# Nanobody designs against a Larkinella helix-turn-helix transcriptional regulator

Target sequence: MNPFQSVAVRDHTVLKLWGQIEQNIDNPDLSVTDLLESAAMSRTNLYRRLTAKTGMSATAFIRYVRLTKARDLLLDQTDLTISEIAFSVGFNSLSYFTKRFTEVFGVCPRRYQETHELKPLSEHPFKFLEHALKG

Starting nanobody, numbered sequentially along the chain: QVQLVESGGGLVQAGGSLRLSCAASGSDVSIILQGWYRQAPGKQRELVATILRRGITNYADSVKGRFTISRDNAKNTVYLQMNSLKPEDTAVYYCRHLVLRGARFEIYWGQGTQVTVSS

Co-folded model of the target and the binder:
Amino acid sequence: MNPFQSVAVRDHTVLKLWGQIEQNIDNPDLSVTDLLESAAMSRTNLYRRLTAKTGMSATAFIRYVRLTKARDLLLDQTDLTISEIAFSVGFNSLSYFTKRFTEVFGVCPRRYQETHELKPLSEHPFKFLEHALKG
Amino acid sequence: QVQLVESGGGLVQAGGSLRLSCAASGSDVSIILQGWYRQAPGKQRELVATILRRGITNYADSVKGRFTISRDNAKNTVYLQMNSLKPEDTAVYYCRHLVLRGARFEIYWGQGTQVTVSS
């Protein structure tokens, strides 16, 4: 689920960027330039809007979208290996995926698949979204 | 809908070769990952080989150096070239595709093709 669709956090630009990333999610070369073209925005305006609304750089935002989709796949598609999931959402290495997934969600992908529970860290860059996502 | 049809299975002597094909039919879709899996009697289904849309391949250790996954995008077909076959390779071989429709991932399986390797 896209956490930026809730009424409390909704932003048209963030939702548009999220959808754009999802439609090209497996391309590891998806870049800030691709987002600028889609949003029809200057680099300065995109960065300001994205930081203000999400607290993330464009690179971190792309990674967050990928990690969120991977989180869903780990439970929905048990026929896929963790490596297959990581590469299918645009990562180039299982170890890097595991590191970033654990950083965001507080548990490694295999543990999440086993327990269906997350332990998000309080100093995580997405912490101000945690309250809205619990709702 | 996407339909996957495997072909190329059969009976072969140890040391021989077979080439499996998996033809995909249906609507125009974005295929993210294509793979071959196998299931021997009494065993769990296991990954054999996968290929990503960008061409990165992965192989099970038991088949490295003997099996090669490839594809022909013009024919919408993925292949598994199996060389130096062993009785342990006897199994039903399935192709599986992970596709992206809009923002949703979908998995499609073929019905399987039998490979039997006699000693």

Structures and binding outcomes alike are computed predictions, not measurements.

## 1. I32→P/R96→G

In CDR1, I32 rests against target D26 and S88. In CDR3, R96 forms a salt bridge with target E84 and a hydrogen bond to the D79 backbone.

The pair makes for a far worse predicted binder, so the starting design stays. The model cannot place the variant reliably. Glycine removes a charged anchor and proline may distort CDR1, but their effects cannot be separated.

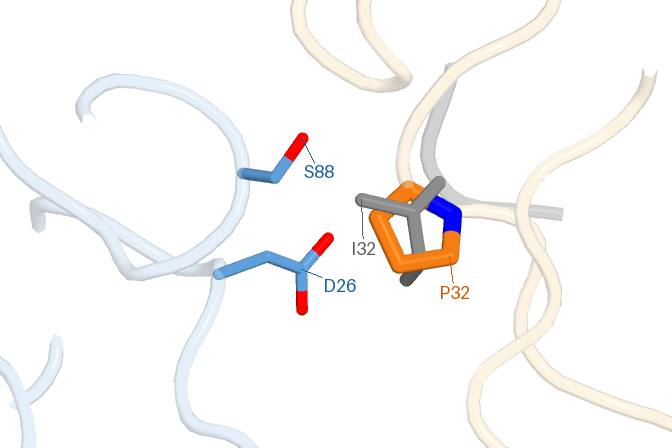
I32→P near target D26 and S88, with the old side chain gray, the new one orange and target residues blue. Here and below, any dashes link polar atoms that lie close in one sampled model; the text counts only contacts that most of the models share.

## 2. A103→G/R104→E

In CDR3, A103 touches target E22, and its backbone hydrogen-bonds to target K69. R104 has no consistent partner.

Predicted binding improves, making this the best design so far. G103 keeps the backbone bond, and E104 forms a salt bridge with K69. An acid plausibly suits that lysine better than arginine does, despite the nearby negative charge of E22.

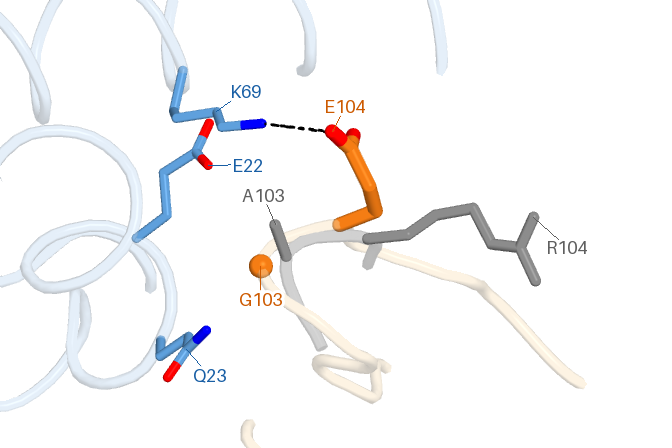
A103→G/R104→E with target E22, Q23 and K69.

## 3. L33→F/G102→E

L33 in CDR1 lies against target E84, while G102 in CDR3 only grazes target Q23.

With these replacements, binding is expected to be far poorer, and design 2 stays. F33 reaches target L80 as well as E84, and E102 still only grazes Q23. The ring may crowd the site, though the contacts do not establish a cause.

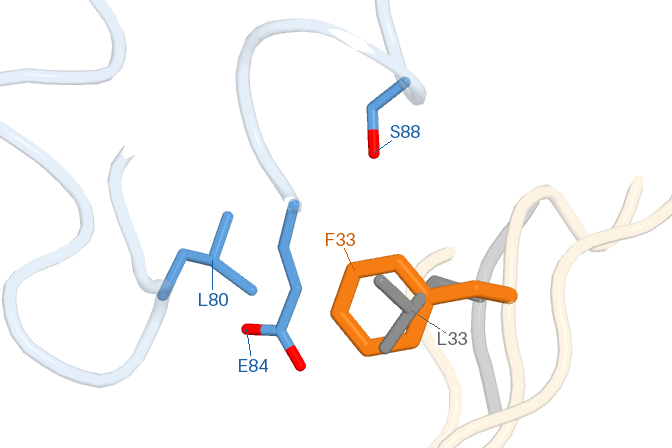
L33→F with target L80, E84 and S88.

## 4. R54→Y/I56→R

In CDR2, R54 touches target P28 and hydrogen-bonds to target N92 and the F91 backbone. I56 makes no lasting contact.

The pair produces tighter predicted binding and is carried forward. Y54 lies across the target loop at D26, N27 and P28. R56 leans on target F87 and bonds to the N92 backbone. The gain may come from covering the loop with a ring while a new arginine takes over at N92.

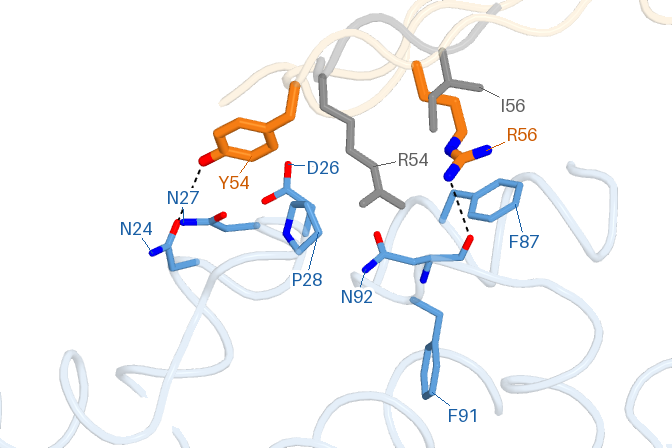
R54→Y/I56→R with target N24, D26, N27, P28, F87, F91 and N92.

## 5. R53→E/F105→D

R53 in CDR2 forms a salt bridge with target D26. F105 in CDR3 sits against the hydrophobic target residues I25, L73 and V89.

The variant loses much of its predicted affinity, and design 4 stays. No reliable binding arrangement emerges. Either replacement could be responsible: one would set an acid against D26, and the other would put a charge in a greasy patch.

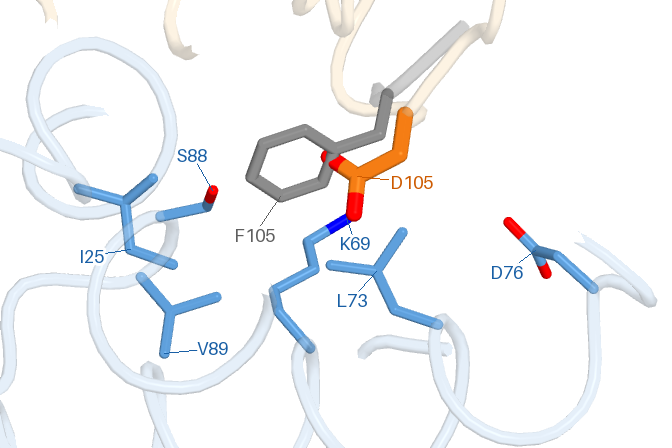
F105→D laid onto the earlier design's pose, with target I25, K69, L73, D76, S88 and V89.

## 6. L33→Y

L33 in CDR1 still contacts target E84.

Tyrosine here makes for a much worse predicted binder than design 4, which stays. Y33 touches target L80 and E84 and adds a hydrogen bond to E84, but the binder's R96 stops packing against target D79 and L80. Together with design 3, this suggests that an aromatic ring is too bulky here, even when it adds contacts.

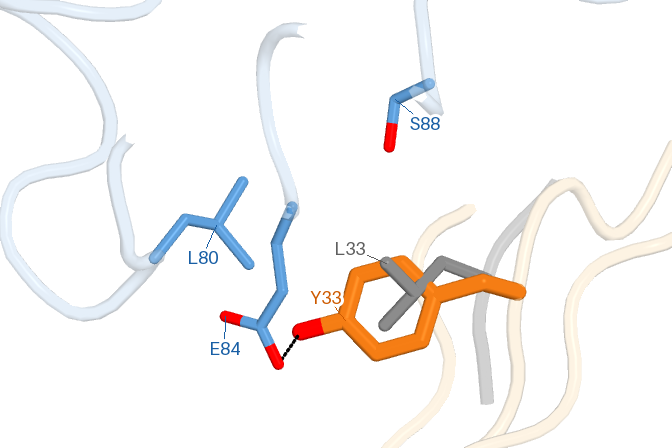
L33→Y with target L80, E84 and S88.

## 7. I107→T

I107 in CDR3 rests on target T78.

Computed binding improves, and this becomes the best design so far. T107 hydrogen-bonds to target Q77, as the binder's R96 now does too, and framework Y37 bonds to the target's D79 backbone. A small hydroxyl-bearing side chain probably suits this polar loop better than a purely hydrophobic one.

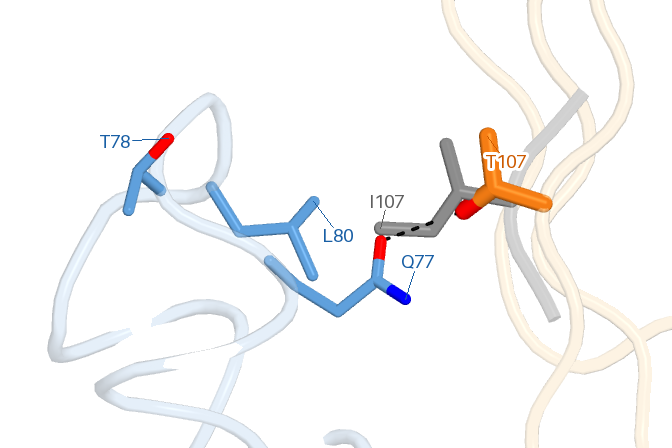
I107→T with target Q77, T78 and L80.

## 8. L52→F/E104→N

L52 in CDR2 touches target F87 and S88. E104 pairs with target K69 but also lies near the acidic E22.

With both replacements, binding is predicted to be comparable, so design 7 stays. F52 contacts target E84 and F87, while N104 only brushes K69. Losing the salt bridge may be offset by relief from E22 or by the new ring's packing.

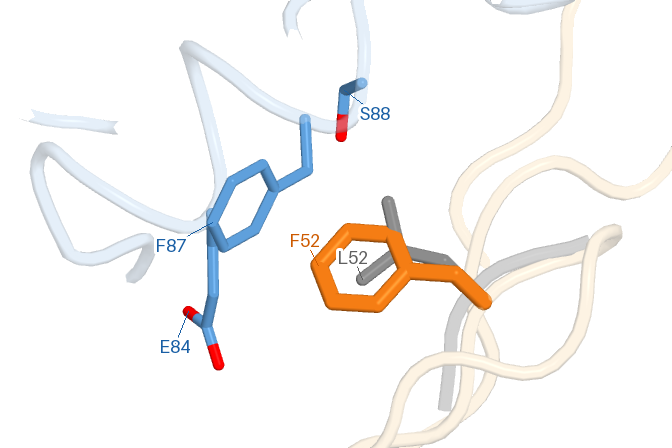
L52→F with target E84, F87 and S88.

## 9. G102→D

G102 in CDR3 now has no consistent contact with the target.

The replacement produces roughly equivalent predicted binding, and design 7 stays. D102 finds no partner either, which probably explains why the charge is tolerated. This also hints that F33, more than E102, was the problem in design 3.

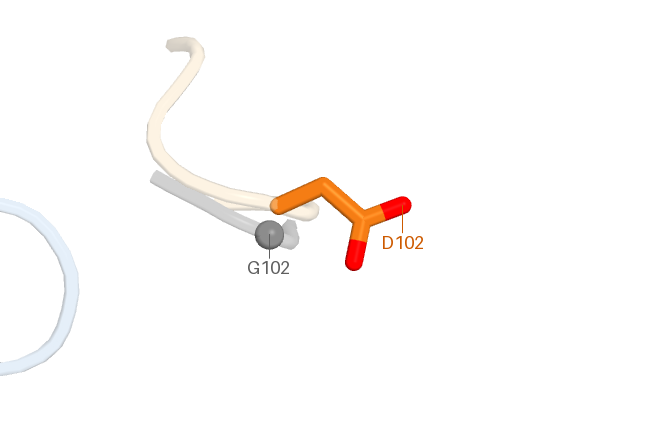
G102→D, with no target residue close enough to be drawn.

## 10. R53→G/R56→Y

R53 pairs with target D26, while R56 contacts target F87 and the N92 backbone.

The variant loses predicted affinity and is set aside. G53 hardly reaches D26, and Y56 keeps the F87 contact without the backbone bond. The salt bridge from binder E104 to target K69 also disappears. These lost polar links probably add up, though neither replacement can be singled out.

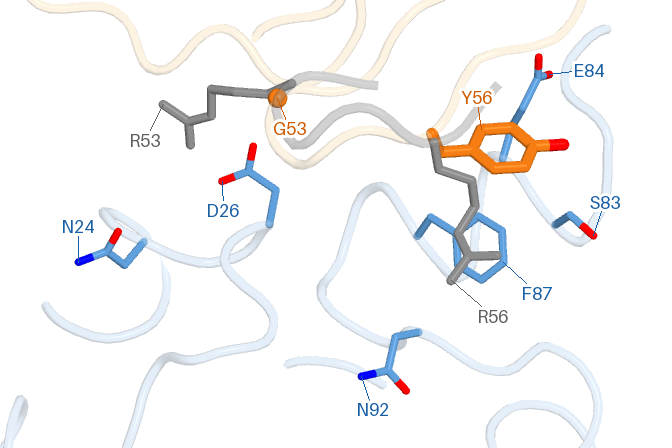
R53→G/R56→Y with target N24, D26, S83, E84, F87 and N92.

## 11. L52→P

L52 lies against target F87 and S88.

Proline makes for an essentially unchanged binder in the predictions, so design 7 stays. P52 keeps the F87 contact, while the binder's R56 lets go of target F87 and N92. Position 52 appears tolerant, and those R56 contacts seem dispensable in this setting.

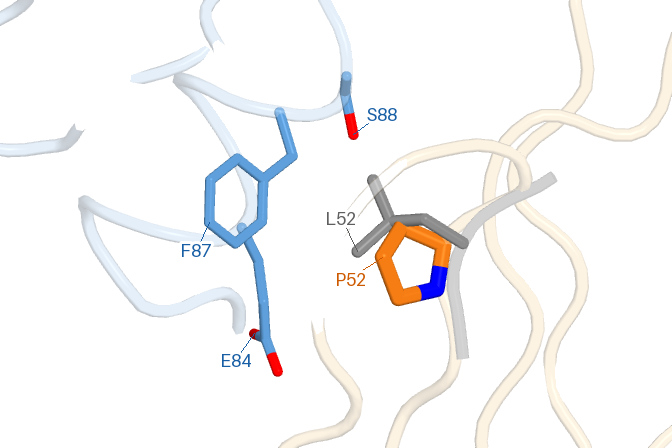
L52→P with target E84, F87 and S88.

## 12. L52→Y/N58→E

In CDR2, L52 touches target F87 and S88, and N58 hydrogen-bonds to target E84.

Modelled binding improves, giving a new best design so far. Y52 contacts target E84 and F87, and E58 rests on F87. In the framework, Y37 bonds to target E84, and L47 settles against T81 and E84. Broader coverage of this helix may explain the gain, which belongs to the pair as a whole.

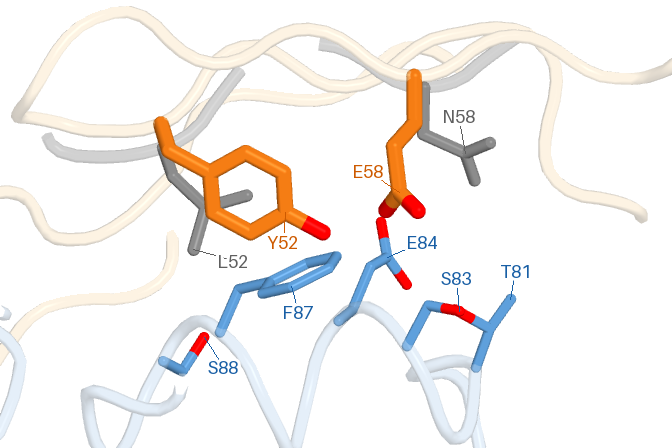
L52→Y/N58→E with target T81, S83, E84, F87 and S88.

## 13. Y52→F/F105→K

Y52 contacts target E84 and F87. F105 nestles among target I25, K69, L73 and S88.

With these replacements, binding is expected to be far poorer, and design 12 stays. F52 keeps both contacts, but K105 retains only L73, and binder E104 loses its salt bridge to K69. Lysine is the likelier cause, since it covers the hydrophobic patch poorly and brings a positive charge near K69.

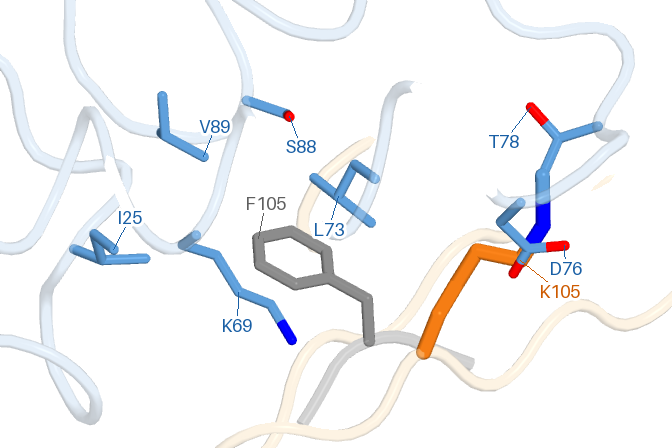
F105→K with target I25, K69, L73, D76, T78, S88 and V89.

## 14. Y52→F/R53→V

Y52 rests on target E84 and F87, and neighboring R53 forms its salt bridge with target D26.

The pair produces much looser predicted binding, so design 12 stays. F52 again keeps its contacts, whereas V53 only skims D26, and binder R56 and E58 lose their links to target N92 and F87, respectively. The missing salt bridge is the likelier cause, although the lost tyrosine hydroxyl may contribute.

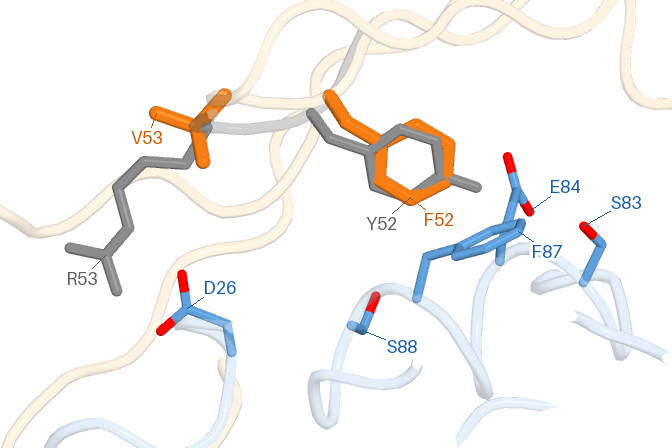
Y52→F/R53→V with target D26, S83, E84, F87 and S88.

## 15. T50→Y

T50 in CDR2 both touches and hydrogen-bonds to target E84.

The variant loses much of its predicted affinity and is not kept. Y50 contacts target L80 and E84 without the hydrogen bond. Binder Y37 also loses its bond to E84, L47 comes away from the target, and E58 ends up near E84's like charge. The ring probably disrupts a close-fitting arrangement around that glutamate.

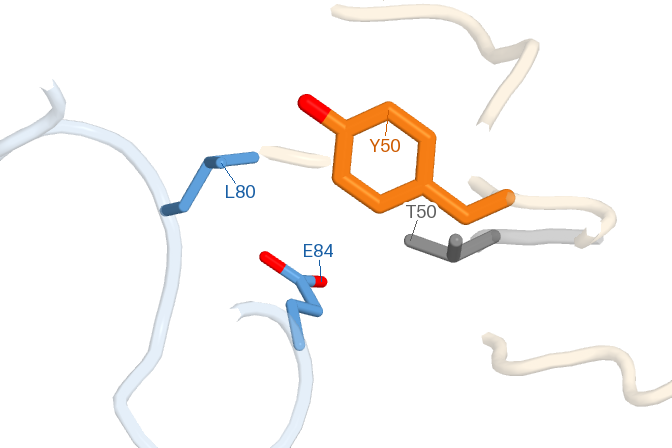
T50→Y with target L80 and E84.

## What the target wants from a binder

Design 12 is the best overall, with a confidently modelled interface and far better predicted binding than the start. It carries L52→Y, R54→Y, I56→R, N58→E, A103→G, R104→E and I107→T.

Final sequence: QVQLVESGGGLVQAGGSLRLSCAASGSDVSIILQGWYRQAPGKQRELVATIYRYGRTEYADSVKGRFTISRDNAKNTVYLQMNSLKPEDTAVYYCRHLVLRGGEFETYWGQGTQVTVSS

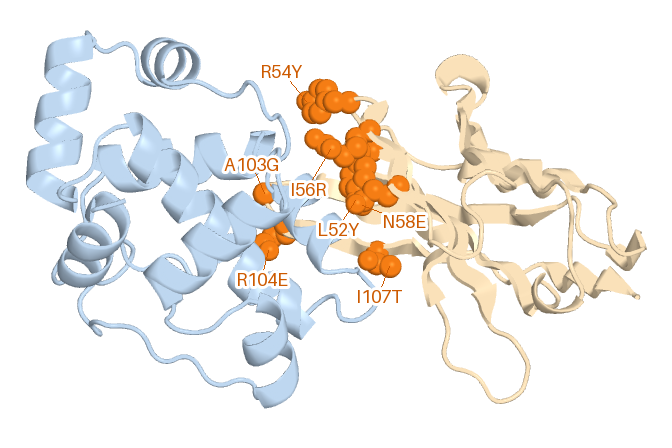
The final complex, with the target pale blue, the binder pale orange and side chains that differ from the start as orange spheres.

The predictions favor arginine at binder position 53 against target D26, and phenylalanine at 105 on the target patch around I25 and L73. Every design that replaces either fares worse, though always alongside a second replacement. Binder I32 and R96 also look worth keeping, on the evidence of one joint change.

Around target E84, the predictions favor the modest side chains of binder L33 and T50, with Y37 supplying a hydrogen bond. At the target's Q77 loop, they favor a small polar residue, threonine, at binder position 107.

Three binder pairs are favored as units: Y54 with R56 across the target's D26–P28 loop and F87, Y52 with E58 around F87, and G103 with E104 beside K69. Positions 52 and 102 tolerate some variation.

The predictions argue against aromatic rings at 33 or 50, a charge at 105 and the loss of the positive charge at 53.